Engineer: The target is a YlbF family regulator from a Syntrophomonadaceae bacterium: MLAYDTAHRLARELTETEEYQALVTARNKVYESEANKTMLEDFQKKQTELNKAHLAGEQVPPEKVEQLQKLMEVMMMNPVIRDYRIAELKIVRLMGDIEKILWDAVRPGLIFTEGMD

The starting design is a 63-residue minibinder: DRRRRRRFKRILLEILDYLADKIERLKRIIKNGSPEERKIAIKAGAYLINNAYYAEFLLRGLQ

Predicted starting complex, target first:
């Protein structure tokens, strides 16, 4: 299908953007330190599981929330980790912009559009 | 430097607006969707909430 071929081309072009190259560069700097790599990965895993539990309506111990928030604050004082997170945020926005372009093209043909984008 | 800080602050606010809107849409799916839709929305929402925390932290450091 032509649209799928174009989507694969878009995916390749995304890896060529300045935003993606900056993300990879920042990631590599995090990975240069095993301590930074492990700390960021462990934090990210724990925070994601806590966020999932919260969204599922489960009770989350307030002390665990506070513990992870304090750890996040400490990690963001590390400029290598902070730079990676900034690059990640810019990629998340770029992906959101692309999603909007795609949905804006299709939305006029849909009957129910609430909550689609 | 002042200009760079203002531009960065504007970028963070735009990112937060996008994240907040997306998270609210995912919360509606979590509340109203099928079990499979709910599972997918929880996974996506958890990731975006984490990014919202980072954006808010960075924004507070600029004020």
């Amino acid at each position: 299908m032509l649209a799928y071929d174009t989507a694969h081309r878009l995916a390749r072009e995304l890896t060529e953007t300045e935003e993606y190259q900056a993300l990879v560069t920042a990631r590599n700097k995090v990975y240069e330190s095993e301590a930074n790599k492990t700390m960021l990965e462990d934090f990210q895993k724990k925070q994601t599981e806590l966020n999932k539990a919260h969204l599922a309506g489960e009770q989350v111990p307030p002390e665990k929330v506070e513990q992870l928030q304090k750890l996040m604050e400490v990690m963001m004082m590390n400029p290598v980790i902070r730079d990676y997170r900034i690059a990640e945020l810019k990629i998340v926005r770029l992906m959101g912009d692309i999603e909007k372009i795609l949905w804006d093209a299709v939305r006029p043909g849909l009957i129910f559009t609430e909550g689609m984008d | 430097d002042r200009r760079r800080r203002r531009r960065f602050k504007r970028i963070l606010l735009e990112i937060l607006d996008y994240l907040a809107d997306k998270i609210e849409r995912l919360k509606r799916i979590i509340k109203n969707g099928s079990p499979e839709e709910r599972k997918i929305a929880i996974k996506a929402g958890a990731y975006l909430i984490n990014n919202a925390y980072y954006a808010e932290f960075l924004l507070r450091g600029l004020q």

Where do they meet?

Analyst: On a mostly helical surface. The binder's first helix runs past target Leu89, Arg93 and Glu99, while its second lies against Asn51, Leu55, Met72, Met76 and Ile86. Every structure and outcome here is computed, not measured.

Engineer: What does Arg38Met do?

Analyst: It ranks far lower than the start, with no reliable binding pose. Binder Arg38 only grazes target Ala56, so the contacts don't explain a drop this large.

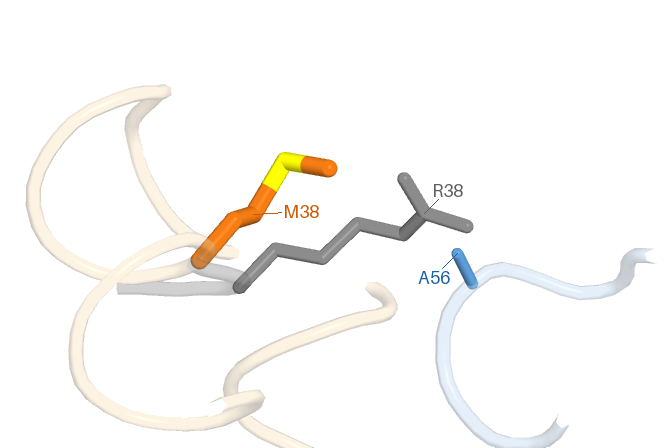
Arg38Met near target Ala56, with the old side chain gray, the new one orange and target residues blue. Each close-up shows one of several predicted models, with close polar atoms joined by dashes; the text counts only contacts that most of the models share.

Engineer: And Ala46Arg/Asn51Tyr?

Analyst: The pair is computed to be highly unfavorable. Binder Ala46 originally sits against target Asn51 and Lys52, and the binder's own Asn51 against target Leu89. With both enlarged, no convincing complex emerges. Crowding is plausible, but either edit could be responsible.

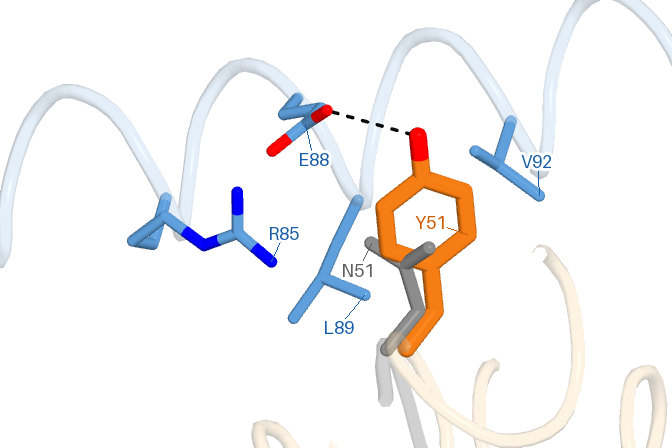
Asn51Tyr with target Arg85, Glu88, Leu89 and Val92.

Engineer: What about Ala46Asp?

Analyst: It ranks lower. The aspartate adds hydrogen bonds to target Thr48 and Asn51 but loses Lys52, and binder Ile42 comes away from Leu55 and Ala56. The new bonds may not repay the cost of burying a charge and disturbing the packing.

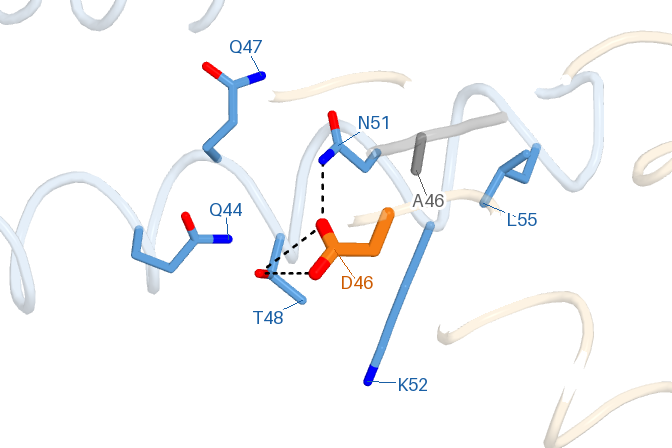
Ala46Asp with target Thr48, Asn51, Lys52 and Leu55.

Engineer: How does Gly61Glu fare?

Analyst: It is expected to be a stronger binder and becomes the best design so far. Glycine makes no lasting target contact, whereas glutamate forms a salt bridge with target Arg82. That pairing probably explains the gain, and glutamate also suits a helix better.

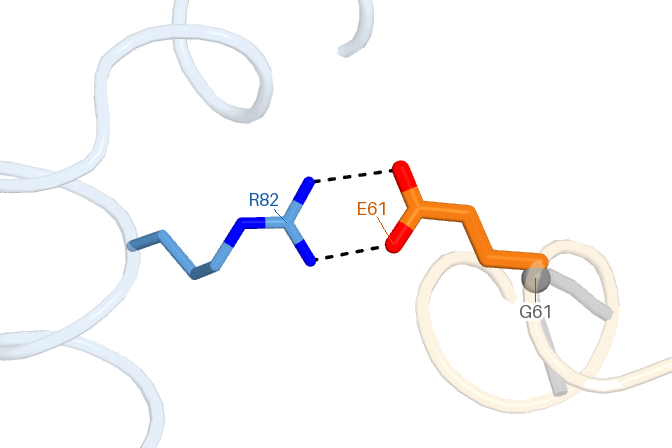
Gly61Glu with target Arg82.

Engineer: With Glu61 in place, what about Lys27Tyr/Tyr54Gln?

Analyst: The ranking is about the same, so neither edit is kept. Binder position 27 touches target Leu55 either way. Gln54 stays against Arg85 but loses the tyrosine's hydrogen bond to it, along with Phe43 and Met72. Those contacts may be dispensable, unless Tyr27 compensates.

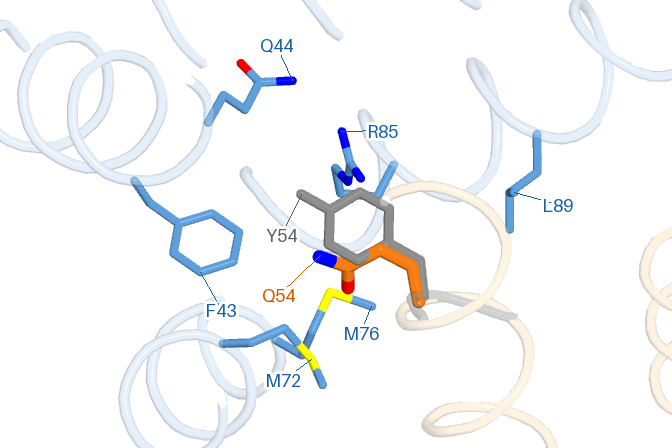
Tyr54Gln with target Phe43, Met72 and Arg85.

Engineer: What happens with Leu19Gly?

Analyst: It is computed to be unfavorable. Binder Leu19 brushes target Leu89 and Val92, and glycine holds neither. Elsewhere, binder Arg25 loses its salt bridge to Asp117, and binder Glu14 nears the like-charged Asp97. A glycine mid-helix may loosen the first helix and let it shift.

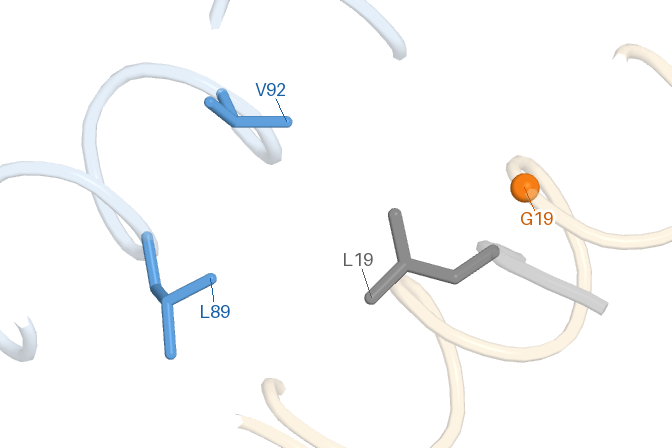
Leu19Gly with target Leu89 and Val92.

Engineer: And Gly45Trp?

Analyst: That ranks far below the best design so far. Binder Gly45 just reaches target Leu55, and tryptophan leaves the complex without a dependable pose. The helices probably pass too closely here for a bulky ring.

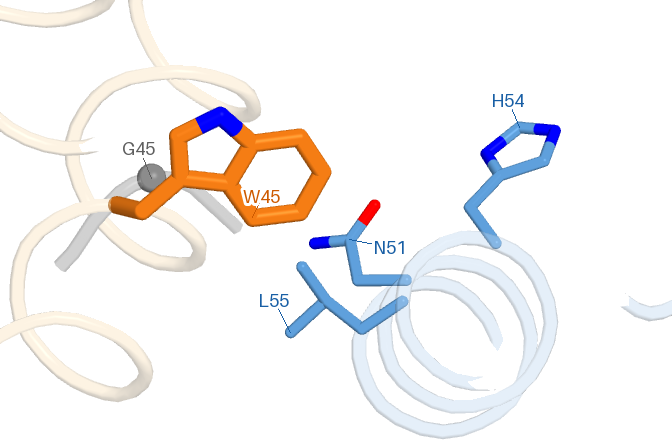
Gly45Trp with target Asn51, His54 and Leu55.

Engineer: What does Leu58Asp give?

Analyst: A much weaker binder is expected. Binder Leu58 rests against target Met76 and Ile86, while the aspartate design finds no reliable placement. Putting a charge against that hydrophobic patch likely strips away its water with little in return.

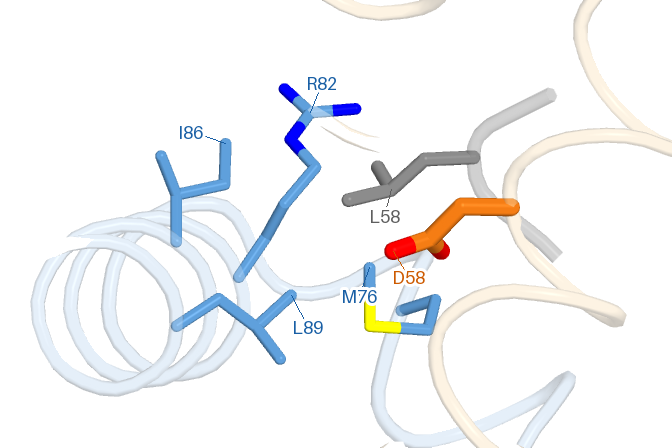
Leu58Asp with target Met76, Arg82, Ile86 and Leu89.

Engineer: How about Ala46Ser/Phe57Thr?

Analyst: Together they rank lower. Binder Ser46 adds a hydrogen bond to the backbone of target Thr48. Thr57 keeps only Met76 of the phenylalanine's Met72, Glu73 and Met76, and binder Tyr54 loses Phe43 and its hydrogen bond to Arg85. Reduced packing could matter, but this design cannot separate the edits.

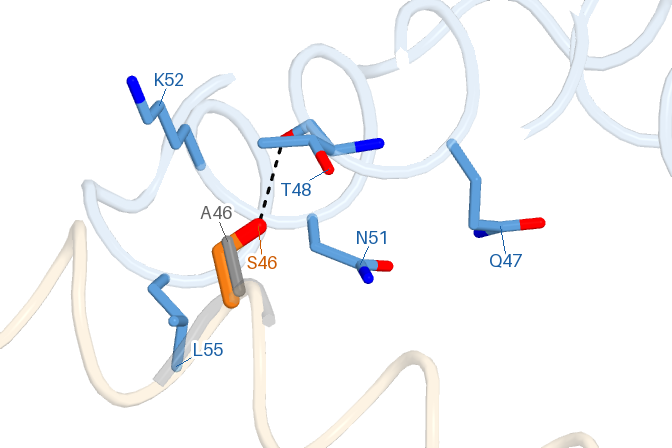
Ala46Ser with target Thr48, Asn51 and Lys52.

Engineer: And Phe57Tyr?

Analyst: Its rank is essentially unchanged, and Phe57 stays. Both rings cover target Met72, Glu73 and Met76, so the added hydroxyl seems tolerated without contributing.

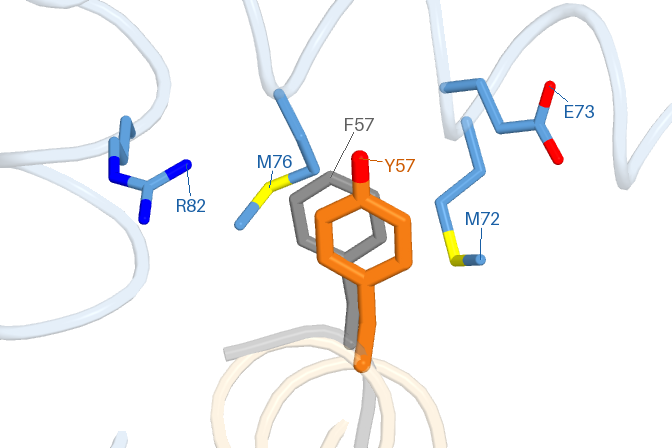
Phe57Tyr with target Met72, Glu73 and Met76.

Engineer: What comes of Tyr47Phe/Leu58Met?

Analyst: The combination is computed to be unfavorable. Binder Phe47 still lies against target Glu88 and Val92 but cannot make tyrosine's hydrogen bond to Glu88. Met58 retains Met76 and Ile86 and also reaches Arg85. The cost could come from the missing hydroxyl, methionine's greater flexibility, or both.

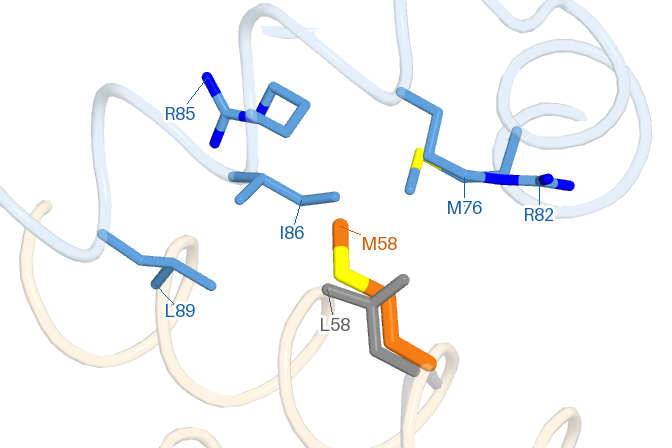
Leu58Met with target Met76, Arg85 and Ile86.

Engineer: What about Ala46Ser alone?

Analyst: It ranks lower than the best design so far. Serine again bonds to the backbone of target Thr48, and this time loses Lys52. Serine thus carries a cost without Thr57. As with aspartate, this close approach seems to prefer a small nonpolar group to extra hydrogen bonding.

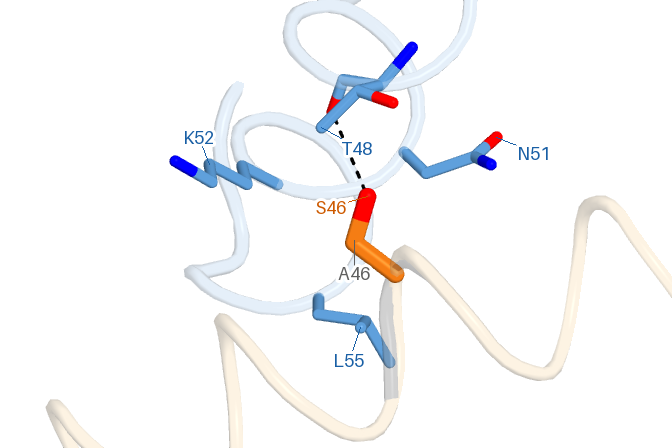
Ala46Ser with target Thr48, Asn51, Lys52 and Leu55.

Engineer: And Gly45Asp/Phe57Gly?

Analyst: This is expected to be a far weaker binder, with no trustworthy pose. One edit puts a charge beside target Leu55, and the other removes the ring covering Met72, Glu73 and Met76. Either might be enough.

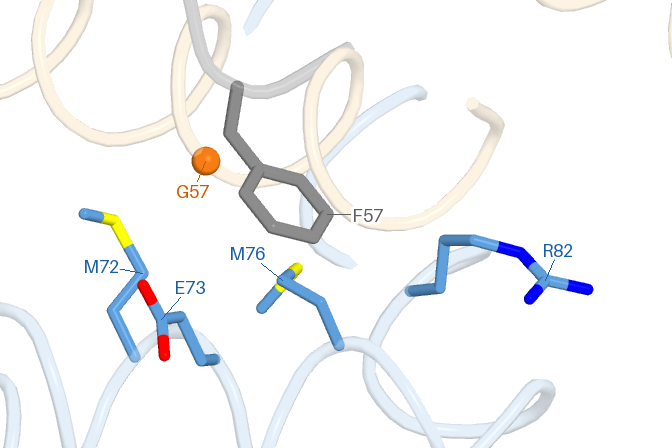
Phe57Gly with target Met72, Glu73 and Met76.

Engineer: How does Tyr53Gln do?

Analyst: It ranks far higher and is now the best design so far. Binder Tyr53 simply leans on target Gln47, whereas glutamine hydrogen-bonds to both Gln47 and Asn51. Binder Tyr54 also gains a hydrogen bond to Gln47 and binder Lys43 meets Lys52, though Ala46 loses its backbone bond to target Asn51. An amide can both donate and accept hydrogen bonds, which likely suits this polar patch better than a large ring.

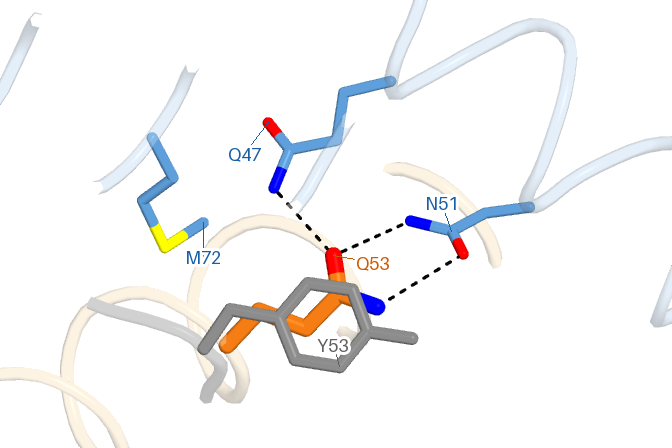
Tyr53Gln with target Gln47, Asn51 and Met72.

Engineer: Carrying Glu61 and Gln53, what about Tyr54Thr?

Analyst: It ranks about level, so Tyr54 remains. Threonine gives up target Phe43, Gln47 and Met72, keeps a hydrogen bond to Arg85 and touches Leu89. Binder Asn50 swaps its bonds to Thr48 and Asn51 for one to Arg85. Together with the glutamine result, this suggests the ring is replaceable.

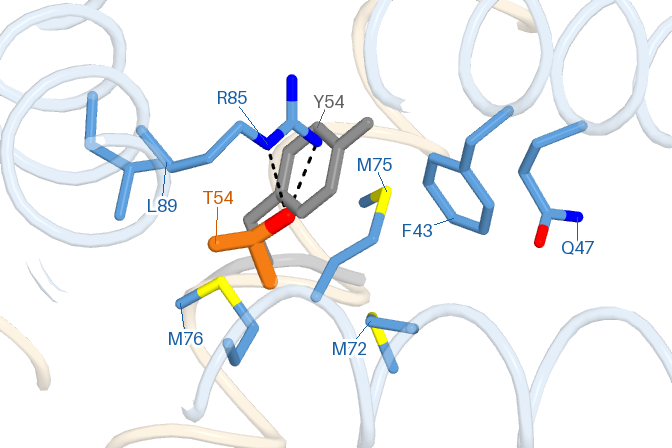
Tyr54Thr with target Phe43, Gln47, Met72, Arg85 and Leu89.

Engineer: And Ile15Val/Tyr47Lys?

Analyst: The pair is computed to be favorable and is kept. Binder Val15 touches target Leu89 and Arg93 just as isoleucine does. Lys47 loses the hydrogen bond to Glu88 and has no persistent partner, while binder Leu19 settles against Val92. The first helix may seat better, but the contacts don't clearly explain the gain, and neither edit can take the credit alone.

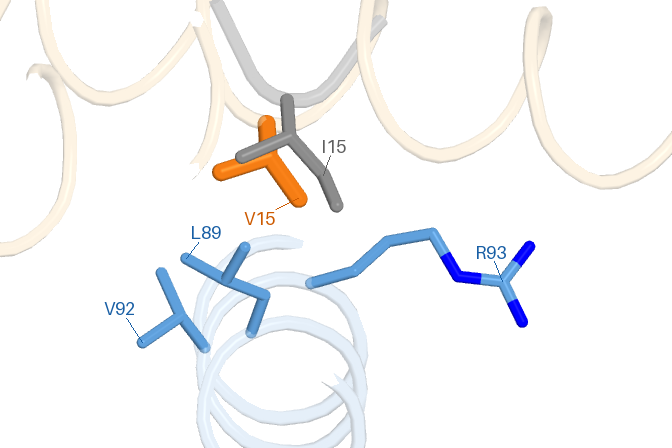
Ile15Val with target Leu89, Val92 and Arg93.

Engineer: Which design is best overall?

Analyst: The one carrying Ile15Val/Tyr47Lys/Tyr53Gln/Gly61Glu, which ranks far above the start and has a confidently predicted interface: DRRRRRRFKRILLEVLDYLADKIERLKRIIKNGSPEERKIAIKAGAKLINNAQYAEFLLRELQ

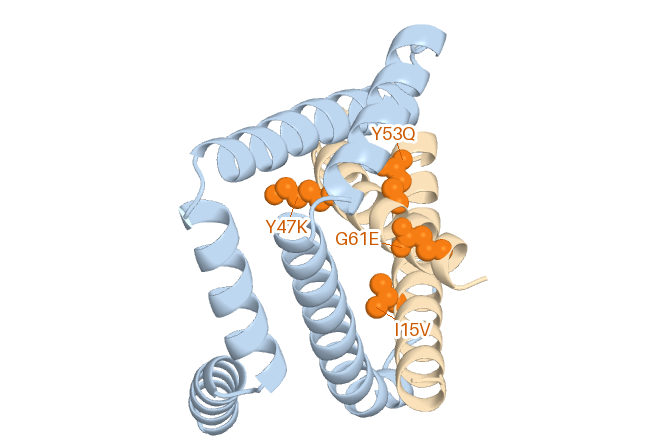
The final complex, with the target pale blue, the binder pale orange and side chains that differ from the start as orange spheres.

Engineer: So what does this target want from a binder?

Analyst: The predictions favor hydrophobic cover with well-placed polar partners alongside it. On the binder's second helix, that means glutamine at 53 for target Gln47 and Asn51, glutamate at 61 for Arg82, leucine at 58 for Met76 and Ile86, and probably an aromatic ring at 57 over Met72 and Met76. Glycine at 45 and alanine at 46 suit the close approach to Asn51 and Leu55. Arginine is favored over methionine at 38, and in the final model it bonds to the backbone of target Ala56.

On the first helix, they favor leucine at 19 beside target Val92, with Val15 against Leu89 and Arg93. Valine at 15 and lysine at 47 are supported only as a pair. Position 54 tolerates smaller polar residues despite its tyrosine's broad contact.

The predictions disfavor bulk at 45, serine or aspartate at 46, aspartate at 58 and glycine at 19. They also show that an added hydrogen bond need not help when the side chain fits its surroundings poorly.